Edits to a minibinder against dCMP deaminase

The target was dCMP deaminase.

Target sequence: MKWDLFWLGLARYTSAASKDPSTKVGAVVVNDKRQVISLGYNGFPRKVADTPERLNNRDEKYKLVVHAEANAIVNATGPLDGCTLYVWPFMPCSGCAGLIAQAGIKRVVSLPDDNPRWAASFEVTRSLFAEVGIELVLLPHPIGAAGLVLSSFMDDLRPDS

Starting binder sequence: PPTLDELMNSPEAARLEERLANGAPGAEEQFEAFRERLYEAAERDEANLEQMSPEERRRAENALARFPELMGRFGFARQEGRRRLAQ

Folding the sequences together gives this model.
């Protein structure tokens, strides 16, 4: 088993629970014993009405949305220190990077993203992770022969496949 | 030893998901043990795909493709059960 791909596949599954109409993000925290400590996806806080009107209003959505990474940290069922965080479909933004560091997460695994809108935020995240010693791993899209079934699973999950 | 498909579709898996969601006593310990059996079956099936009959291979590949979904269902169930116990 290529476990990093498996955990990214789980983060992809987790993202499908998001009600965000444009951007669905999933996060999974795993310890060194392959135990899932938490799952999180981007969404409004608990008890906040998530009506289509609010979800389609970008200004209101940005004020209310909790990022997948933050939800995974808040949902943790055990210690986060030394864990690996998997994020689908792209790396954490600068807003979550400090929280990830504060949680004691030692390694973050995601996929590369070349969207220029987020490039500056991602550079802040890279700089912070380098300073505090958090390893950032960006796996290439798609990993062909990487575990026969995991490769097929990733192909089925791509938006334009 | 059981295949991944057999474990995933077992009455044990269905009961475990429900027990986790309800926060039942001992459900998390049961999950820890069952998870390790799932991992062992998944690794064994994947390693043996080339040696399986066409029908066996198709069944194993489908189970491996669905395995992250099952783990996600258990993960969400566990979080729900913990929220219920905190109330």
């Amino acid at each position: 088993m290529k476990w990093d791909l498996f955990w990214l596949g789980l983060a992809r599954y987790t993202s499908a629970a998001s009600k965000d109409p444009s951007t669905k993000v999933g996060a999974v925290v795993v310890n060194d014993k392959r135990q899932v400590i938490s799952l999180g996806y981007n969404g409004f806080p608990r008890k906040v009405a998530d009506t289509p009107e609010r979800l389609n209003n970008r200004d209101e959505k940005y004020k209310l949305v909790v990022h997948a990474e933050a939800n995974a940290i808040v949902n943790a069922t055990g210690p986060l220190d030394g864990c690996t965080l998997y994020v689908w479909p792209f790396m954490p933004c600068s807003g979550c990077a400090g929280l990830i560091a504060q949680a004691g997460i030692k390694r973050v695994v995601s996929l590369p993203d070349d969207n220029p809108r987020w490039a500056a935020s991602f550079e802040v995240t890279r700089s912070l992770f380098a300073e505090v010693g958090i390893e950032l791993v960006l796996l290439p899209h798609p990993i062909g022969a990487a575990g026969l079934v995991l490769s097929s699973f990733m192909d089925d999950l791509r938006p334009d496949s | 030893p059981p295949t991944l498909d057999e474990l995933m579709n077992s009455p044990e898996a269905a009961r475990l998901e429900e027990r986790l969601a309800n926060g039942a006593p001992g459900a998390e310990e049961q999950f820890e043990a069952f998870r390790e059996r799932l991992y062992e079956a998944a690794e064994r099936d994947e390693a043996n795909l080339e040696q399986m009959s066409p029908e066996e291979r198709r069944r194993a590949e489908n189970a491996l493709a669905r395995f992250p979904e099952l783990m996600g269902r258990f993960g969400f169930a566990r979080q729900e059960g913990r929220r219920r116990l905190a109330q």

Every structure and binding effect described here was predicted by computation, and none was measured.

The first candidate carried P1L at the binder's N-terminus, where the proline made no lasting contact with the target. On evaluation, it was predicted to bind about as strongly as the starting design, which remained the reference. The leucine also stayed clear of the target, so the added hydrophobic surface presumably had nothing to bury itself against.

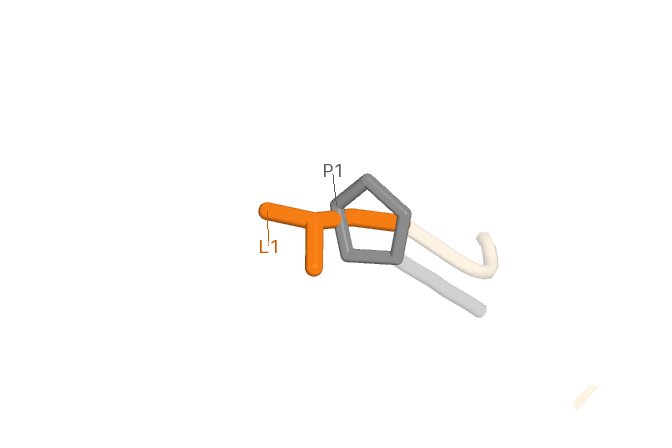
The P1L site, with no target residue near enough to draw; in the close-ups the old side chain is gray, the new one orange and target residues blue. In every panel, a dashed line is a polar contact in that particular model; some don't hold up in repeat predictions, and the text doesn't count them.

The next candidate combined E36L and Y39R in binder helix 3. E36 had only grazed target K33, whereas Y39 lay against target W3 and R34 and hydrogen-bonded to the R34 backbone. Checked in silico, the pair looked like a large downgrade and was dropped. No reliable binding pose emerged. Replacing an aromatic ring with a positive charge beside target R34 was a plausible cause, although the two edits were not separated.

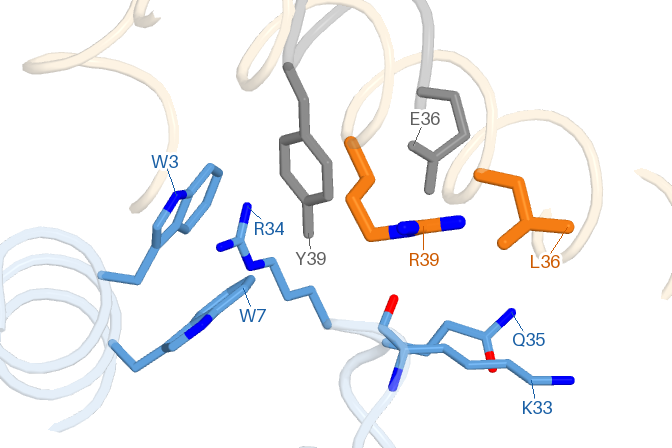
Y39R and E36L, with target W3, W7, K33, R34 and Q35.

E43Q in helix 3 was paired with F67L in helix 4. Binder E43 had formed a salt bridge with target R34 and rested on target M1 and W3, while F67 packed against target F6. Relative to the reference, this candidate was expected to bind far worse, and it was set aside. Q43 only brushed its former partners, and L67 still met F6. A neutral amide cannot form a salt bridge, and leucine offers less surface than phenylalanine, so either edit could have contributed.

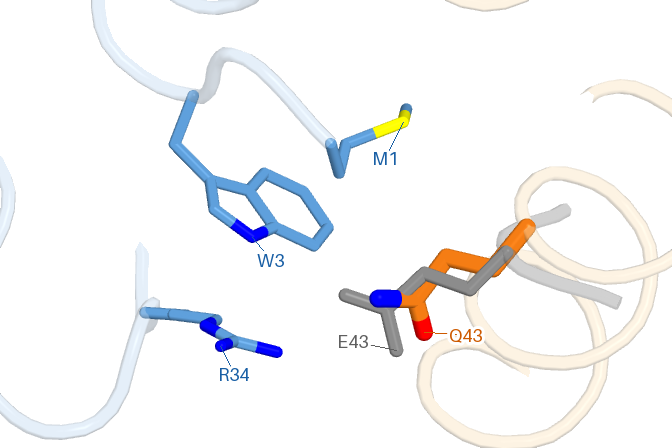
E43Q, with target M1, W3 and R34.

F67L was then combined with Q79Y, also in helix 4. In the reference, F67 contacted target F6 and Q79 hydrogen-bonded to the backbone of target L39, in a strand. There was reason to expect much weaker binding, and the edits were not kept. The complex could not be modelled with confidence. Tyrosine may have been too bulky to reproduce the amide's backbone bond, but F67L was common to this candidate and the previous one and could have contributed to both results.

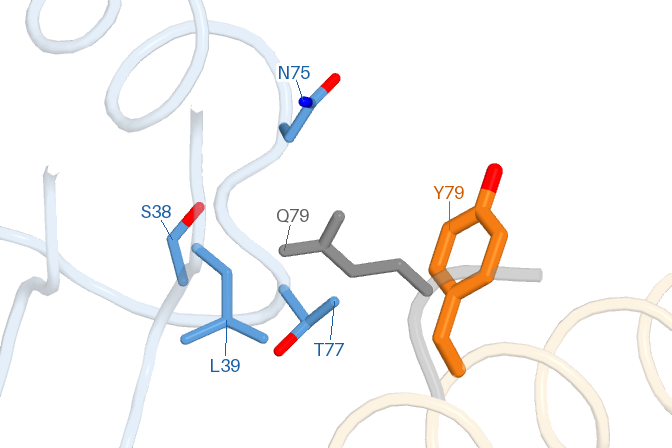
Q79Y, with target S38, L39, N75 and T77.

R78S shortened a helix 4 side chain that had hydrogen-bonded to target T77 and to the backbone of target V36. Engineered into the reference, the edit roughly preserved predicted binding, and the reference stood. S78 made no persistent contact with the target. The arginine's bonds therefore appeared to add little net stability, perhaps because fixing a long, flexible side chain and stripping it of water offset their benefit.

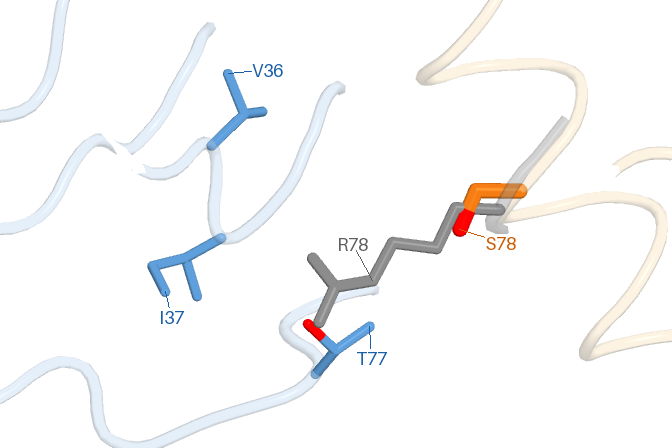
R78S, with target V36, I37 and T77.

The following candidate carried E46L in helix 3 and E61P in helix 4. Binder E46 had packed on target M1 and hydrogen-bonded to its backbone, and E61 lay against target L148 and V149. With both edits in the binder, predicted affinity fell steeply, and neither was retained. The candidate had no dependable placement on the target. Leucine has no side-chain hydrogen-bonding group and proline tends to disrupt a helix, which left two possible explanations.

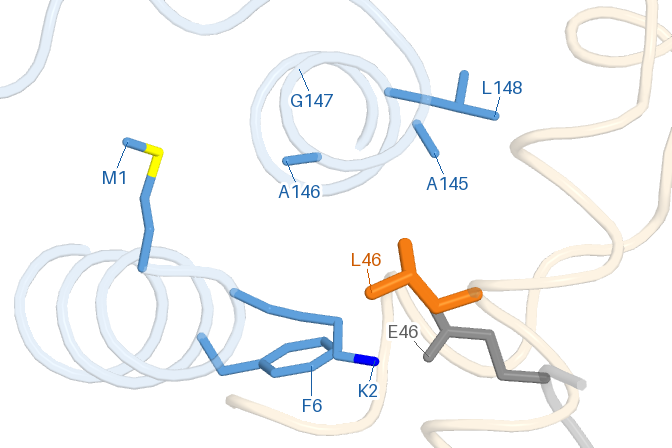
E46L, with target residues including M1, K2, F6 and L148.

A42Y and R82Y introduced tyrosines into helices 3 and 4. The small A42 had sat against target M1, while R82 packed on target T77 and hydrogen-bonded to its backbone. When evaluated, this binder was predicted to bind much more weakly than the reference and was discarded. Y42 made only glancing contact with target K2, W3 and F6, and Y82 kept the packing on T77 without the hydrogen bond. Binder E46 gained a salt bridge to target K2 and binder R83 reached target R46, but binder E43 and E46 both lost hold of M1. This suggested that the larger ring at position 42 had crowded the target's N-terminus, though its effect was not isolated.

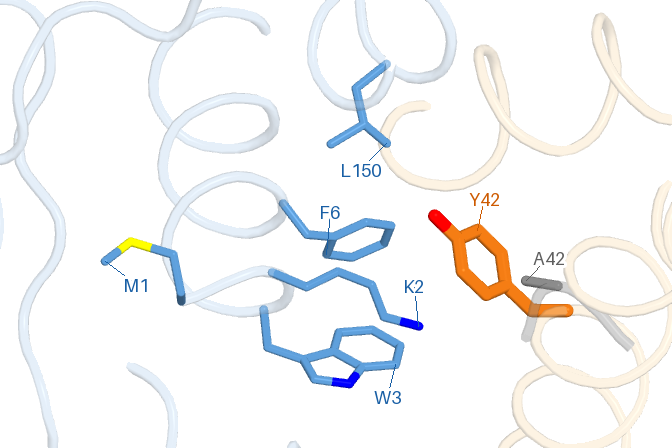
A42Y, with target M1, K2, W3, F6 and L150.

G72L added a side chain in helix 4 at a glycine that lightly touched target L10, Y13 and L39. The in silico check indicated a large downgrade, so the glycine was kept. No convincing pose was found. Although the neighbouring target residues were hydrophobic, the helix probably approached them too closely to admit a leucine. Sparse contacts at a glycine need not signal an empty pocket.

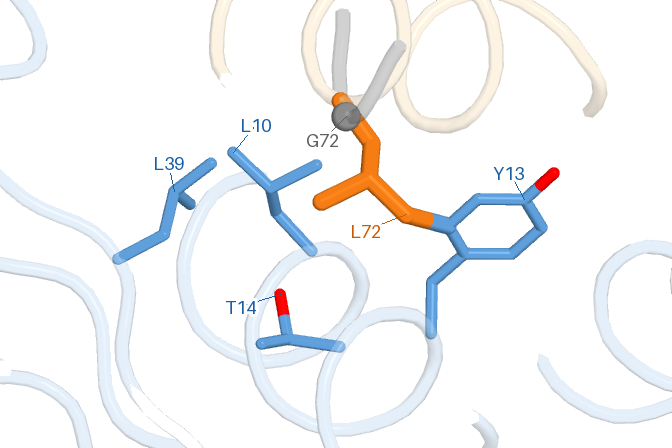
G72L, with target L10, Y13, T14 and L39.

Y39W and E43R were made together in helix 3. Y39 had packed on target W3 and R34 and bonded to the R34 backbone, and E43 had paired with the R34 charge while touching target M1 and W3. Compared with the reference, the candidate was likely to bind far worse and was not adopted. Its position on the target was unresolved. The charge reversal would turn attraction to R34 into repulsion, and tryptophan is larger than tyrosine and lacks its hydroxyl, so both edits were suspect.

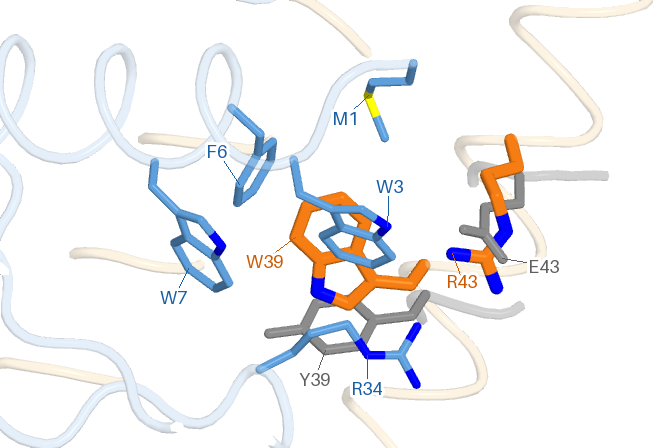
Y39W and E43R, with target M1, W3, F6, W7 and R34.

R57V changed a helix 4 residue that had no regular contact with the target. The calculations gave reason to expect binding that was neither appreciably stronger nor weaker, and the reference was unchanged. V57 did not engage the target either. Lying outside the interface, this position apparently tolerated the loss of both length and charge.

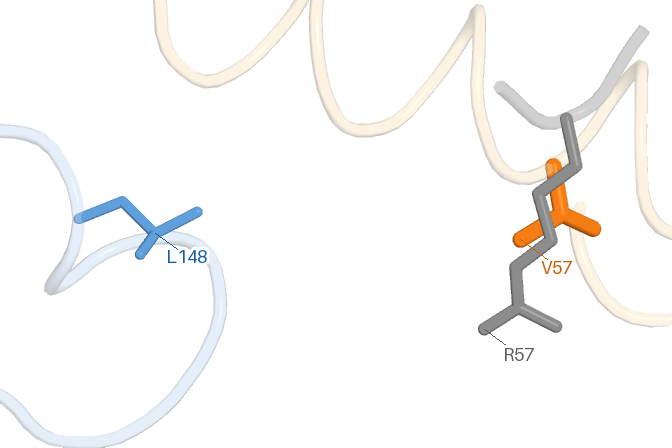
R57V, with target L148.

Y39N, made alone, replaced the binder tyrosine that lay on target W3 and R34 and bonded to the R34 backbone. Built into the reference, it loosened predicted binding greatly and was rejected. No trustworthy pose remained. Asparagine can form hydrogen bonds, but it probably lacked the reach and the flat ring needed here. This candidate isolated the importance of Y39, and it was consistent with the losses seen in the pairs containing arginine or tryptophan at that position.

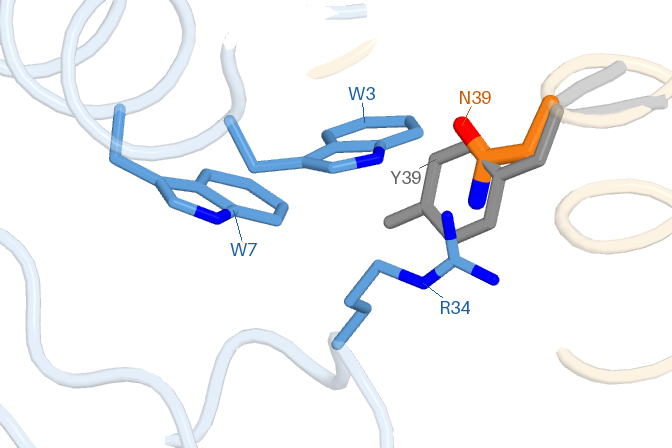
Y39N laid onto the reference pose, with target W3, W7 and R34.

E32N shortened and neutralized a helix 3 glutamate that had only skimmed target Q35. When it was put into the binder, predicted affinity rose, and this candidate became the reference. N32 made no sustained contact with the target, and binder R78 lost its hydrogen bond to the backbone of target V36. These contacts did not explain the gain. Removing a charge from the edge of the interface may have helped indirectly.

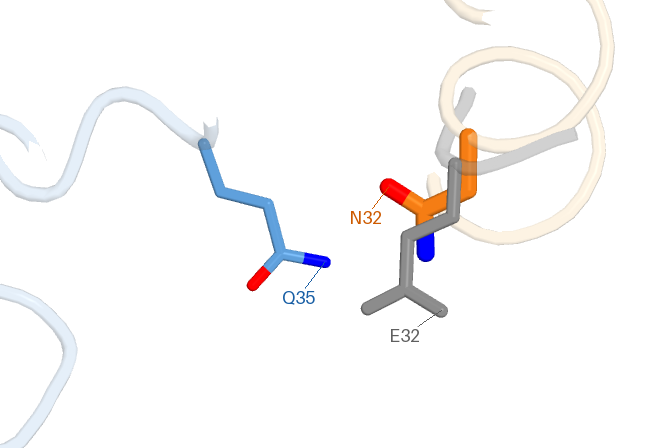
E32N, with target Q35.

On the E32N background, E43Y and E46F exchanged two helix 3 glutamates for aromatic residues. E43 had held the salt bridge to target R34, E46 had bonded to the backbone of target M1, and both packed on M1. The evaluation predicted far weaker binding than for the reference, and both glutamates were retained. The candidate could not be placed reliably. The rings presumably failed to make up for the polar interactions they removed, though the share due to each edit was unknown.

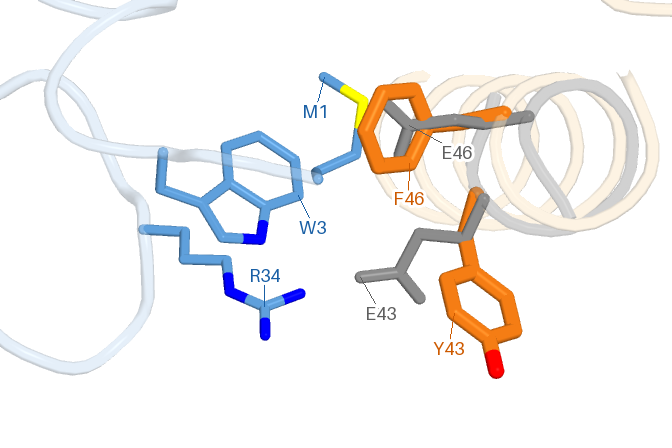
E43Y and E46F laid onto the reference pose, with target M1, W3 and R34.

E46F was next paired with Y39I. These edits replaced the binder residues that packed against, and bonded to the backbones of, target M1 and R34, respectively; Y39 also touched target W3. In silico, the combination looked like a severe downgrade and went no further. Again there was no credible pose. Neither new side chain could form a hydrogen bond, and isoleucine also lacked the tyrosine ring. The result agreed with the other substitutions at these positions without distinguishing between the two edits.

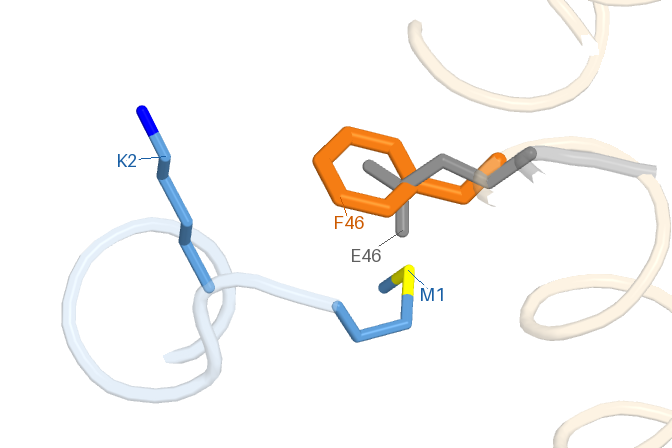
E46F laid onto the reference pose, with target M1 and K2.

E69N and R73P altered neighbouring turns of helix 4, where E69 had rested on target Y13 and R73 had just reached it. Relative to the reference, the candidate was predicted to bind much worse, and it was abandoned. A well-defined complex was not obtained. Proline in mid-helix could have distorted the segment carrying binder G72 and F76, the latter in contact with target Y13, T14, L39 and Y41. The shorter asparagine may also have given up packing on Y13.

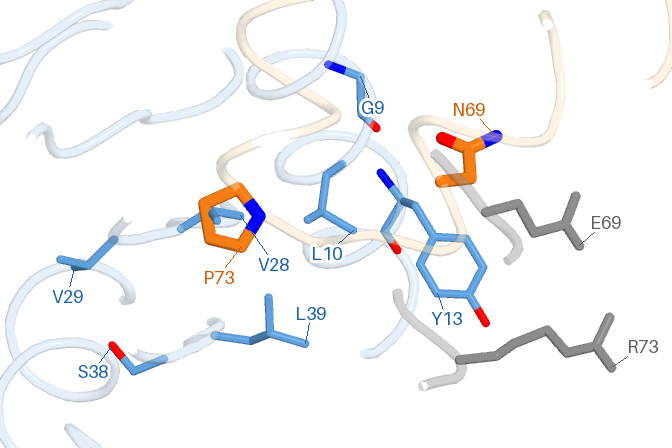
E69N and R73P laid onto the reference pose, with target residues including G9, L10, Y13 and L39.

L64I and R82Q were both in helix 4. L64 had scarcely touched target M1, and R82, in the current reference, packed on target T77 without a hydrogen bond. There was reason to expect that the pair made binding stronger, and it was carried forward with E32N as the new reference. I64 packed against M1, while Q82 both packed on T77 and hydrogen-bonded to it. Binder R78 gave up T77 and regained its bond to the backbone of target V36. The isoleucine's branching may have suited M1 better, and the compact amide may have suited the T77 loop, but neither edit could be credited alone.

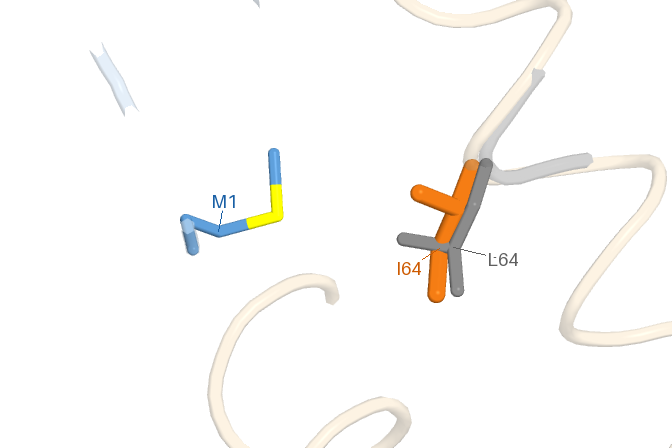
L64I, with target M1.

M71L replaced a helix 4 methionine that lay against target F6. Engineered into the new reference, the edit sharply loosened predicted binding and was not kept. L71 still contacted F6 and also reached target W7, but binder P68 lost its packing on target G9. The branched leucine may have fitted less easily than the flexible methionine and nudged the helix away from the target. An additional hydrophobic contact did not amount to a better fit.

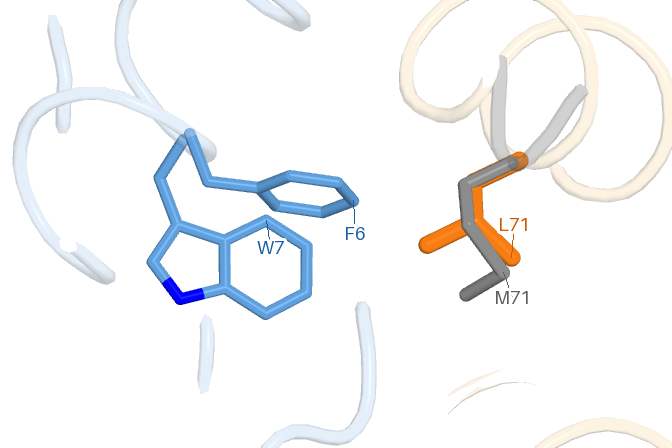
M71L, with target F6 and W7.

E17K reversed a charge in binder helix 2, at a residue with no stable contact with the target. With this edit in the binder, predicted affinity dropped markedly, and the reference was retained. K17 did not touch the target consistently either, yet the pose shifted and binder P68 lost contact with target L10. Direct contacts at position 17 offered no explanation. A change in electrostatics or in the arrangement of the binder's own helices was possible.

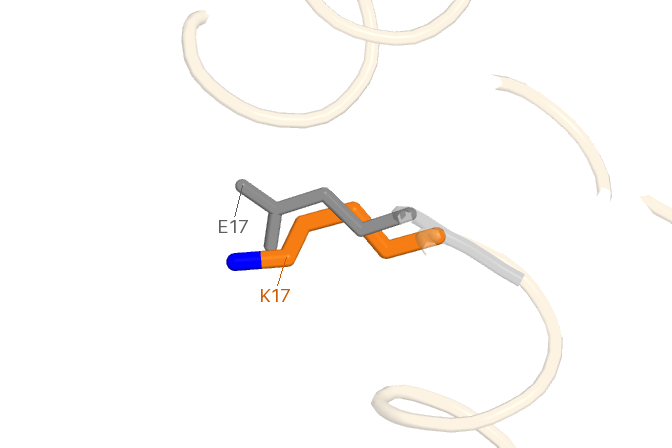
The E17K site, with no target residue near enough to draw.

The best design overall carried E32N, L64I and R82Q. It was predicted to bind far better than the starting design, and its interface was modelled with confidence.

Final binder sequence: PPTLDELMNSPEAARLEERLANGAPGAEEQFNAFRERLYEAAERDEANLEQMSPEERRRAENAIARFPELMGRFGFARQEGQRRLAQ

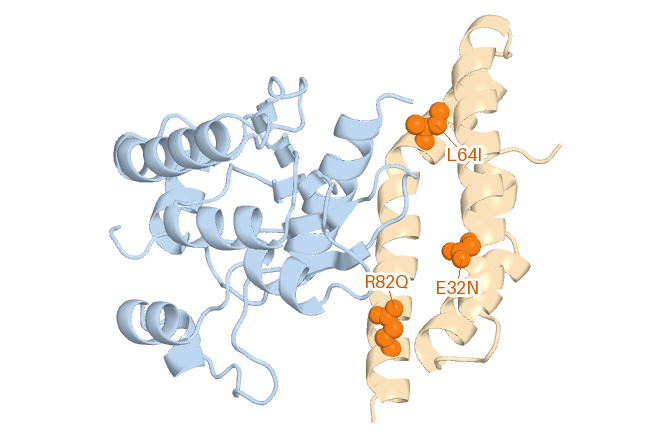
The final complex, with the target in pale blue, the binder in pale orange and the side chains that differ from the start as orange spheres.

Taken together, the predictions favored a binder that fitted closely against the target's N-terminus and first helix and made polar contacts nearby. In binder helix 3, they favored tyrosine at position 39 for target W3 and R34, an acidic residue at 43 for the R34 charge, and a small residue at 42 and a hydrogen-bonding glutamate at 46 for target M1. In helix 4, the preferred design placed I64 on target M1, F67 and a flexible M71 on target F6, and P68 on target F6, G9 and L10. Binder E69 lay on target Y13, glycine at 72 allowed a close approach, and the F76 ring covered target Y13, T14, A17, L39 and Y41. Glutamines at 79 and 82 supplied hydrogen bonds to the target L39 backbone and to T77, and asparagine was preferred to glutamate at the peripheral position 32.

Single edits gave the clearest support for keeping binder Y39, M71, G72 and, despite its lack of target contact, E17. Evidence for the other interface positions came from paired edits or, for P68 and F76, from contacts alone. Binder positions 1, 57 and 78 tolerated the substitutions tried. The predictions disfavored added bulk where the helices met closely, positive charge facing target R34, hydrophobic replacements for the hydrogen-bonding residues at 39, 46 and 79, and new prolines within helix 4.